# Mutations in a nanobody modelled against a Nocardia DUF4440 protein

The target was a DUF4440 domain-containing protein from Nocardia.

Target sequence: METQGFIDEIIDFHVAVTELFAGTAPDRAGAVDALLDRFDPEFTMITPVGGVLTKAGLRNLFQDGFGKTPDLVIDITEIVPIATTATSGLVRYAEFQRAGTDAILRRSTAYFVRAEGRVLWRHLHETFADS

Starting nanobody, numbered sequentially along the chain: QVQLQESGGGLVQAGGSLRLSCAASGRNLGRYNIGWFRQAPGTEREFVAAINWFLGIEYYADSVKGRFTISIDKAKNTVYLQMNSLKPEDTAVYYCAADHFLGTDVKVDYWGQGTQVTVSS

This is the structural model for those sequences.
């Protein structure tokens, strides 16, 4: 039950972010805010090349990226819960991205917390991978 | 790994336009941002513009916003910098650059050889 909520968020987030970057969300400002509401206020991320990104950095990324990739497809696979409690979860997964002739594979480890019944992204670490 | 070749520099009158090209080759171009820096004599290289190869997100220095446009032709593996409303202070050697991050990175991974842009008054 608690583990499935973390798995569902990984899938649901990537549907929502695909819609944002593809520009199929009906309201740009609303879509950016809704996507950001999935993140804990102290969220941080290690990007695939070792940079550090905060929630403020995510806002800029989503704002600047809205509608820029109309043919984006994201497939999530290899979802493996590593450690879960009633209020937290550490899960790894693979993320395959395609747009036009380009493809990127990432492997990700995400740390989630539950607050007031909601699953929030607390930390994310990603690496590039070869397919 | 990544190789970058600039072209399109030259002499242009103030108010004129010029388009620079950067032909990119190598593996995993989708992992990079490709863009432009410039350097006038006696100054440090400064960021001009960049585009995320995969997501198409564009970044511009404040000094060029509204005048310069960066774009990508993925079929030709080429990044373009359209420079409009050119000013004498735009005179510089323009370098194509590839990096994993845009506008926040201390170190650029790959550089081209540079192309001279000269804007006469």
């Amino acid at each position: 039950m608690e583990t499935q909520g973390f798995i569902d968020e990984i899938i649901d987030f990537h549907v929502a972010v695909t819609e944002l970057f593809a520009g199929t969300a009906p309201d740009r400002a609303g879509a950016v805010d809704a996507l950001l509401d999935r993140f804990d206020p102290e969220f941080t991320m290690i990007t695939p090349v070792g940079g550090v990104l905060t929630k403020a950095g995510l806002r800029n990324l989503f704002q600047d990226g809205f509608g820029k990739t109309p043919d984006l497809v994201i497939d999530i696979t290899e979802i493996v819960p590593i450690a879960t409690t009633a209020t937290s979860g550490l899960v790894r997964y693979a993320e395959f991205q395609r747009a036009g002739t380009d493809a990127i594979l990432r492997r990700s480890t995400a740390y989630f917390v539950r607050a007031e019944g909601r699953v929030l992204w607390r930390h994310l670490h990603e690496t590039f991978a070869d397919s | 790994q990544v190789q970058l070749q600039e072209s399109g520099g030259g002499l242009v009158q103030a108010g004129g336009s010029l388009r620079l090209s950067c032909a990119a080759s190598g593996r995993n171009l989708g992992r990079y941002n490709i863009g432009w820096f410039r350097q006038a004599p006696g100054t440090e290289r400064e960021f001009v513009a960049a585009i995320n190869w995969f997501l198409g997100i564009e970044y511009y220095a404040d000094s060029v916003k509204g005048r310069f446009t960066i774009s990508i032709d993925k079929a030709k593996n080429t990044v373009y910098l359209q420079m409009n409303s050119l000013k004498p202070e735009d005179t510089a050697v323009y370098y194509c650059a590839a990096d994993h991050f845009l506008g926040t990175d201390v170190k650029v991974d790959y550089w081209g050889q540079g192309t001279q842009v000269t804007v006469s008054s």

Every structure described here, and every gain, loss or lack of change in binding, was computed rather than measured.

## Arg31→Lys

Arg31, in the binder's CDR1 loop, lay against target Phe128, hydrogen-bonded to the backbone of Ala129 and formed a salt bridge with Asp130. The Arg31→Lys form of the binder was predicted to grip the target less tightly, and the starting design remained the parent sequence. The mutant could not be placed reliably on the target. Lysine kept the positive charge, so the loss probably reflected arginine's flat guanidinium group, which can stack and donate hydrogen bonds at once.

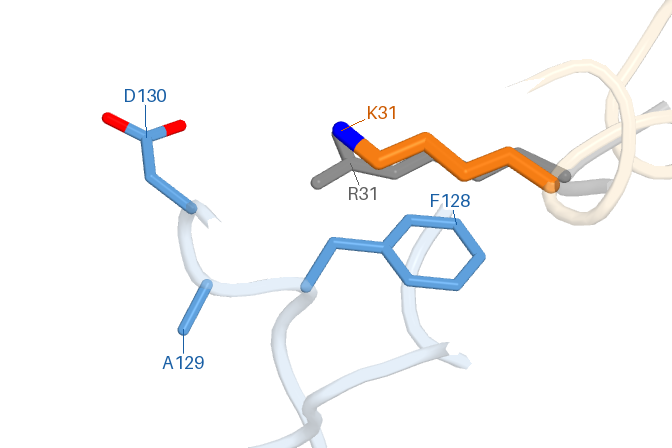
Arg31→Lys, with the old side chain in gray, the new one in orange and target Phe128, Ala129 and Asp130 in blue. Here and below, any dashes link polar atoms that lie close in one sampled model; the text follows the consensus of the predictions, so the two can differ.

## Glu58→Asp

Glu58, in CDR2, only grazed target Lys68. As a result of Glu58→Asp, predicted affinity increased, and the mutant became the parent sequence. Asp58 formed a salt bridge with Lys68. The shorter, less flexible side chain may have held its carboxylate more favorably beside this loop lysine.

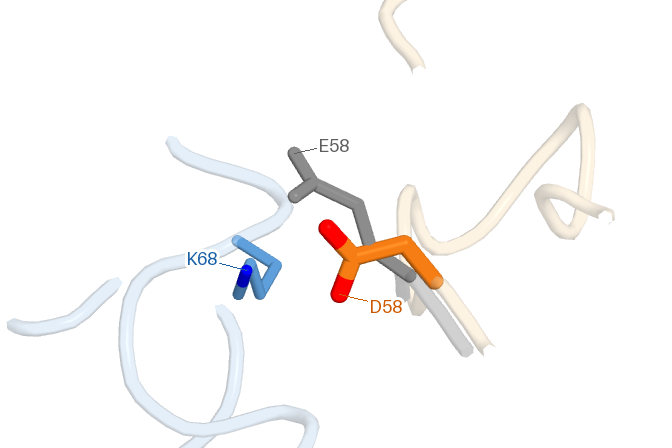
Glu58→Asp beside target Lys68.

## Arg31→Ile

Isoleucine replaced the binder arginine that engaged target Phe128, Ala129 and Asp130. In modelled binding, the Arg31→Ile mutant was severely impaired, and Arg31 was retained. No dependable binding geometry emerged. A short, branched hydrocarbon can form neither a salt bridge nor a side-chain hydrogen bond, which plausibly explained the large loss.

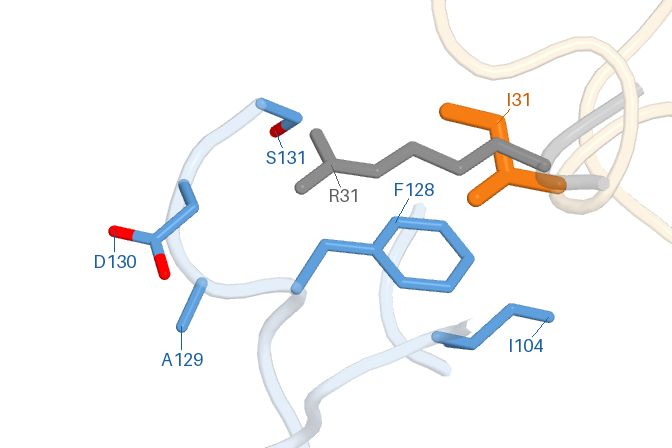
Arg31→Ile with target Ile104, Phe128, Ala129, Asp130 and Ser131.

## Phe54→Tyr

Phe54, in CDR2, nestled among target Leu72 and the strand residues Gln97, Arg98, Ala99, Asp102, Ala103 and Ile104. The Phe54→Tyr mutant, set against the parent sequence, was predicted to be a far weaker binder and was dropped. Its position on the target was uncertain. Tyrosine adds only a hydroxyl, suggesting a closely fitted site with no room or hydrogen-bonding partner for that group.

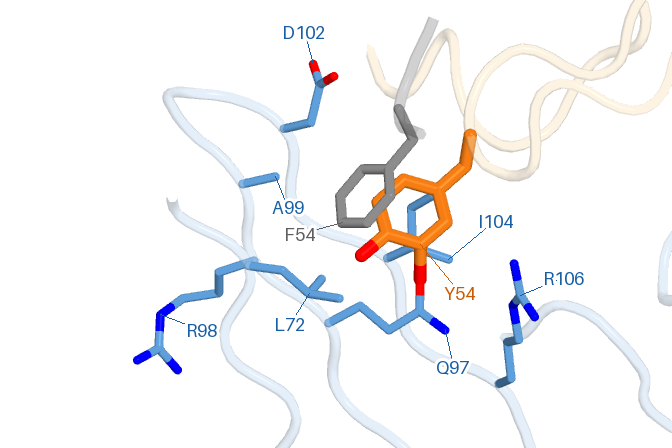
Phe54→Tyr among target Leu72, Gln97, Arg98, Ala99, Asp102, Ile104 and Arg106.

## Arg31→Phe + Gly56→Lys

Binder Arg31 contacted target Phe128, Ala129 and Asp130, while Gly56, in CDR2, brushed target Lys68. The Arg31→Phe + Gly56→Lys form was computed to hold the target far less tightly, and neither mutation was kept. The modelled complex was too uncertain to assign contacts. Loss of arginine's polar bonds, or a new positive charge near Lys68, could have been responsible, but the two effects were not separated.

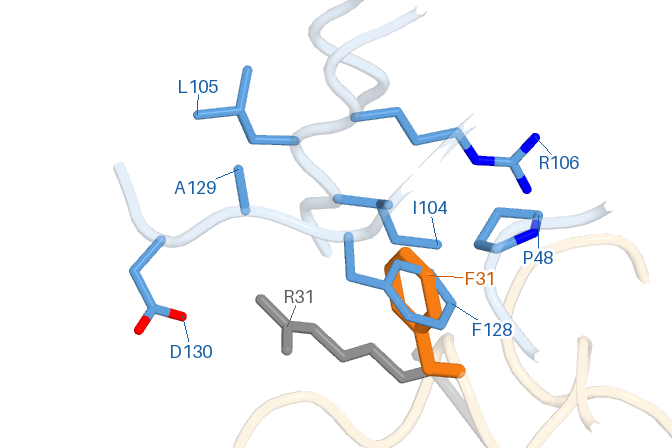
Arg31→Phe in the double mutant, laid onto the earlier design's pose, with target residues including Ile104, Phe128, Ala129 and Asp130.

## Gly56→Asp

Binder Gly56, in marginal contact with target Lys68, was changed to aspartate. As a result of Gly56→Asp, predicted affinity fell sharply, and glycine stayed. The mutant had no well-defined placement, even though its new charge complemented the lysine. The loop may have needed a backbone shape or close approach that glycine allows and larger residues hinder.

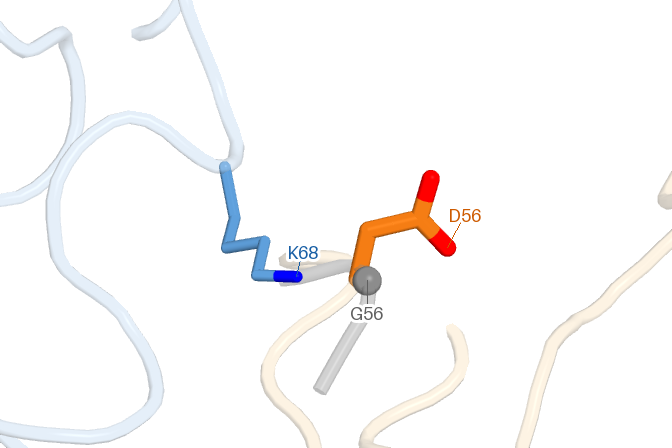
Gly56→Asp near target Lys68.

## Gly30→Ala

Gly30, in CDR1, made only glancing contact with target Ile104. In terms of predicted binding, the Gly30→Ala mutant was improved, and it became the parent sequence. Ala30 rested against target Asp102 and Ile104. Its methyl group probably filled a small gap beside the strand that binder Phe54 also contacted.

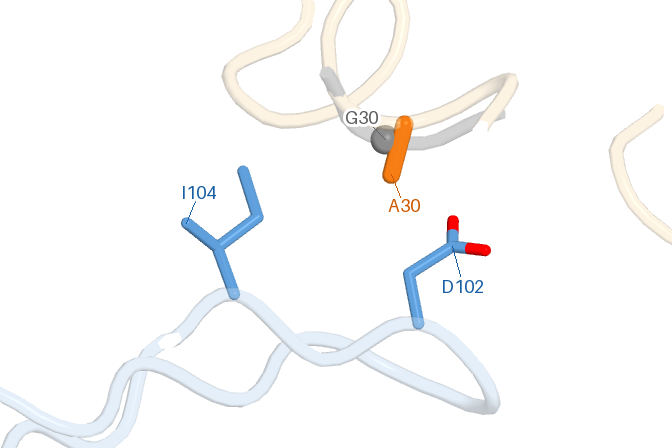
Gly30→Ala with target Asp102 and Ile104.

## Arg31→Glu

In the new parent sequence, Arg31 lay against target Phe128 and hydrogen-bonded to the Ala129 backbone. Compared with that parent, the Arg31→Glu mutant was a much weaker binder in the predictions and was discarded. No reliable arrangement of the complex was found. Reversing the charge likely removed a hydrogen-bond donor and introduced repulsion from nearby target Asp130.

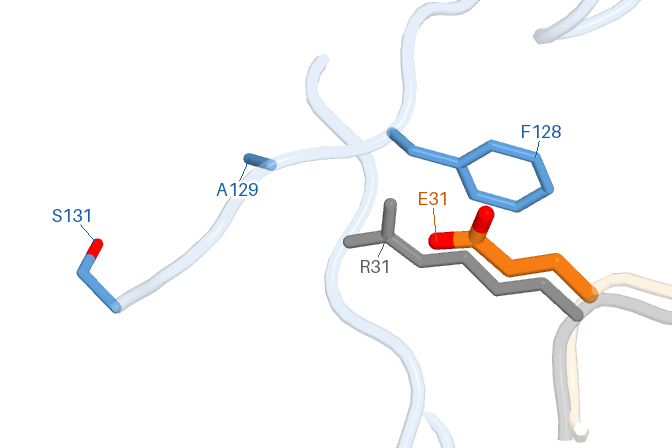
Arg31→Glu with target Phe128, Ala129 and Ser131.

## Asn28→Arg

Asn28, in CDR1, had no persistent contact with the target. The Asn28→Arg form was predicted to grip the target more tightly and became the parent sequence. Arg28 lay along target Ser131 and hydrogen-bonded to its backbone. Binder Arg31 also switched its hydrogen bond from the backbone of target Ala129 to that of Asp130, and binder Leu55 gained contact with target Phe21. The long, positive side chain apparently extended the interface to the acidic end of the target chain.

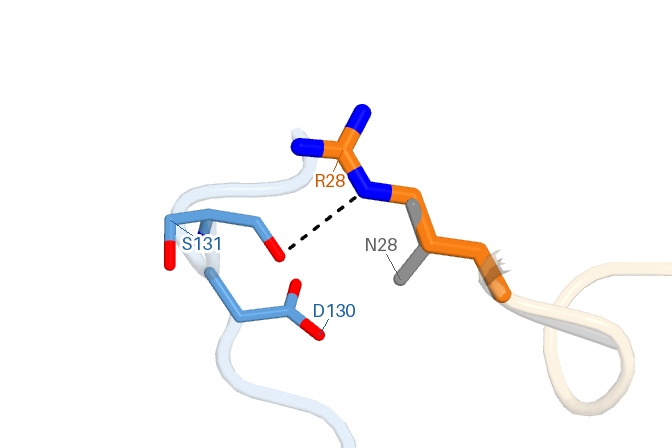
Asn28→Arg with target Asp130 and Ser131.

## Lys107→Arg

Lys107, in CDR3, did not consistently touch the target. After Lys107→Arg, computed affinity held roughly steady, and the parent sequence was unchanged. Arg107 found no lasting partner either, consistent with a charge-preserving exchange outside the interface.

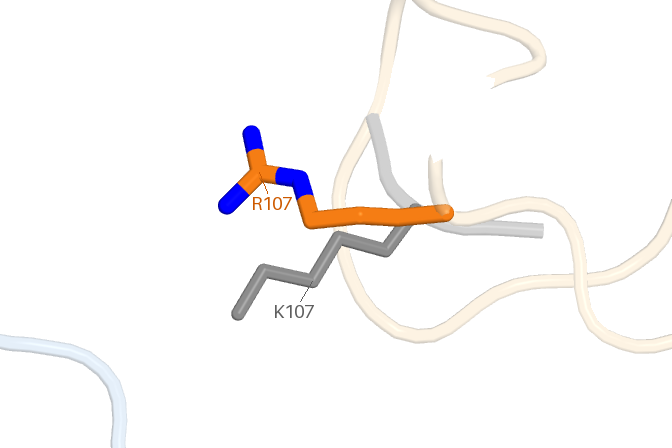
Lys107→Arg, with no target residue close enough to be drawn.

## Arg28→Tyr + Phe54→Tyr

Binder Arg28 engaged target Ser131, and binder Phe54 sat among target Leu72, Gln97, Arg98, Ala99, Asp102 and Ile104. Modelled binding of the Arg28→Tyr + Phe54→Tyr mutant was greatly impaired, and both mutations were dropped. Its contacts could not be assigned with confidence. Phe54→Tyr alone had already caused a large predicted loss and may have sufficed here, leaving the effect of Tyr28 unknown.

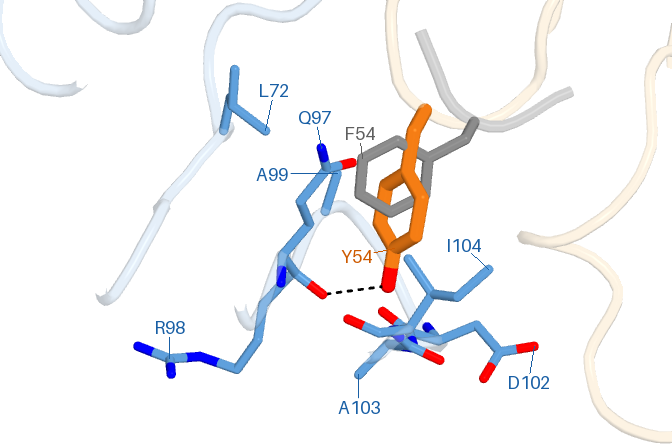
Phe54→Tyr in the double mutant, with target Leu72, Gln97, Arg98, Ala99, Asp102, Ala103 and Ile104.

## Thr104→Asp + Lys107→Arg

Neither Thr104 nor Lys107, both in the binder's CDR3, made stable contact with the target. The Thr104→Asp + Lys107→Arg mutant, set against the parent sequence, was predicted to be a stronger binder, and both mutations were carried forward. Neither new residue engaged the target consistently, and binder Leu55 lost contact with target Phe21, so the contacts did not explain the gain. Because Lys107→Arg alone had been about neutral, Asp104 probably contributed, either by itself or together with Arg107.

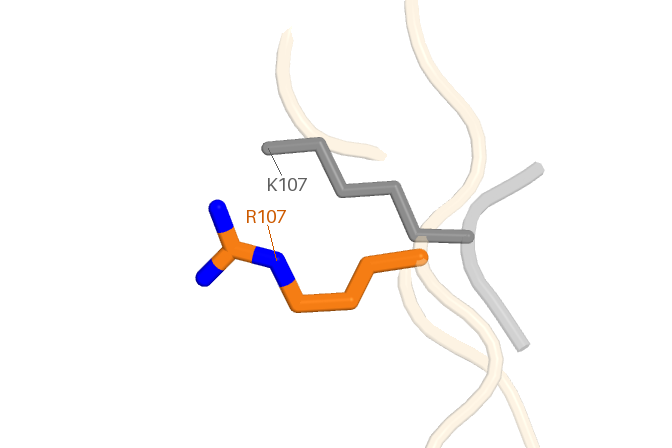
Lys107→Arg in the double mutant, with no target residue near enough to be shown.

## Leu55→Phe + Asp58→Glu

In CDR2, Leu55 made a backbone hydrogen bond to target Thr69, and Asp58 paired with target Lys68. The Leu55→Phe + Asp58→Glu form was computed to grip the target less tightly and was not kept. Phe55 preserved the hydrogen bond and added packing against target Phe21 and Leu72. Glu58 maintained the salt bridge, but binder Ile57 lost contact with Lys68. Undoing the earlier Glu58→Asp gain may have contributed, which would make side-chain length matter beyond the salt bridge itself, although Phe55 was never tested alone.

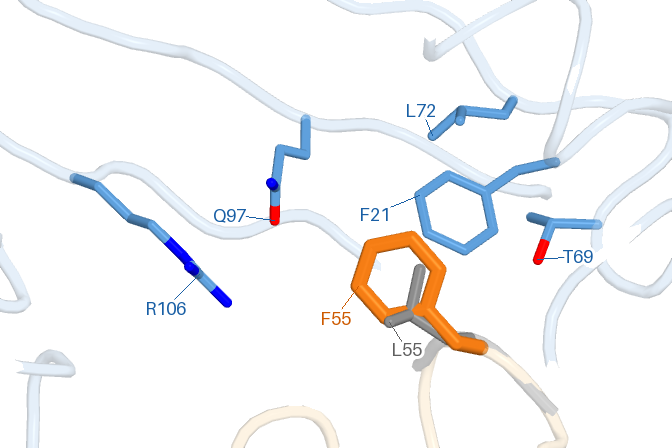
Leu55→Phe in the double mutant, with target Phe21, Thr69, Leu72, Gln97 and Arg106.

## Phe54→Ile

The ring of binder Phe54 spanned target Leu72, Gln97, Arg98, Ala99, Asp102 and Ile104. As a result of Phe54→Ile, predicted affinity decreased steeply, and phenylalanine was retained. Ile54 reached only Gln97, Asp102 and Ile104. Binder Leu55 picked up target Phe21 and Leu72, while binder Ile57 lost target Lys68. Hydrophobicity alone seemed insufficient, as the smaller, branched side chain did not cover the surface that the flat ring had.

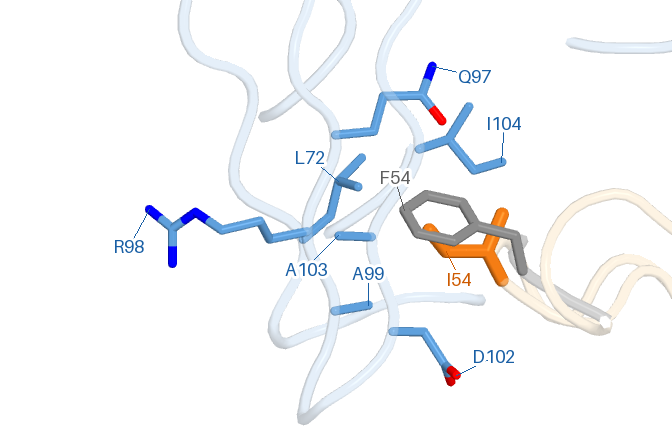
Phe54→Ile among target Leu72, Gln97, Arg98, Ala99, Asp102, Ala103 and Ile104.

## Gly56→Ile

Isoleucine replaced binder Gly56, which lightly touched target Lys68. In predicted binding, the Gly56→Ile mutant was heavily impaired, and it was discarded. Ile56 still only skimmed Lys68, so the contacts offered no explanation. Together with the aspartate and lysine mutants, the result suggested that this loop depended on glycine's small size or backbone freedom.

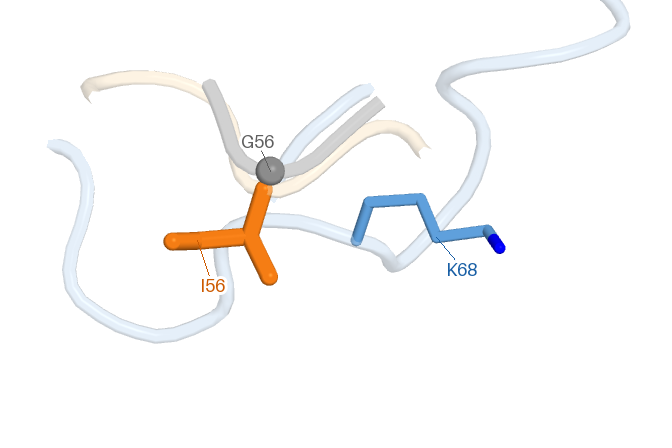
Gly56→Ile near target Lys68.

## Asn28→Arg + Gly30→Ala + Glu58→Asp + Thr104→Asp + Lys107→Arg

The best design overall carried these five mutations. It was predicted to bind far better than the starting nanobody, and its interface was modelled with confidence.

Final sequence: QVQLQESGGGLVQAGGSLRLSCAASGRRLARYNIGWFRQAPGTEREFVAAINWFLGIDYYADSVKGRFTISIDKAKNTVYLQMNSLKPEDTAVYYCAADHFLGDDVRVDYWGQGTQVTVSS

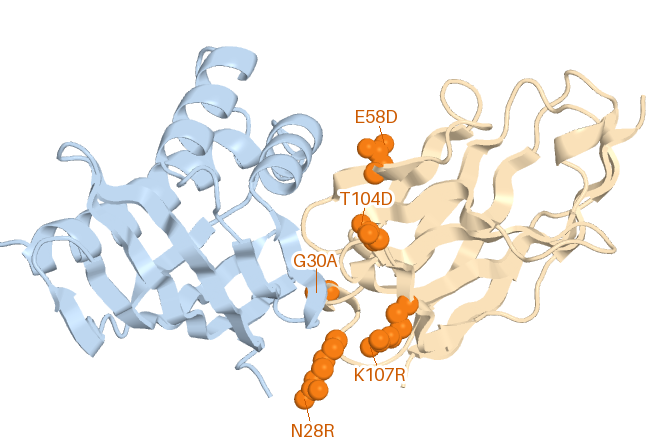
The whole final complex, with the target in pale blue, the binder in pale orange and the side chains that differ from the start as orange spheres.

The predictions favored a binder anchored by Phe54, against the target strands around Gln97 and Ile104, and by Arg31, against target Phe128 and Asp130. Around these anchors they favored a small alanine at position 30 beside target Ile104, a long arginine at 28 reaching target Ser131, a short acid at 58 paired with target Lys68, and glycine at 56. The binder's Asp104 and Arg107 were favored as a pair, for no evident structural reason.

Other contacts completed the modelled interface but were not tested individually. Binder Trp53 and framework Lys74 made polar bonds to target Asp102, binder Leu55 kept its backbone hydrogen bond to target Thr69, and binder Ile57 covered target Asp64, Gly65 and Lys68. In CDR3, His100 met target Val49, and Leu102 contacted target Val49 and Gly51, as binder Phe101 had at the start.

The predictions argued against replacing binder Arg31, even with lysine, against exchanging Phe54 for a hydroxylated ring or a branched side chain, and against adding a side chain at position 56. They favored leaving those positions intact and adding modest packing or polar contacts around them.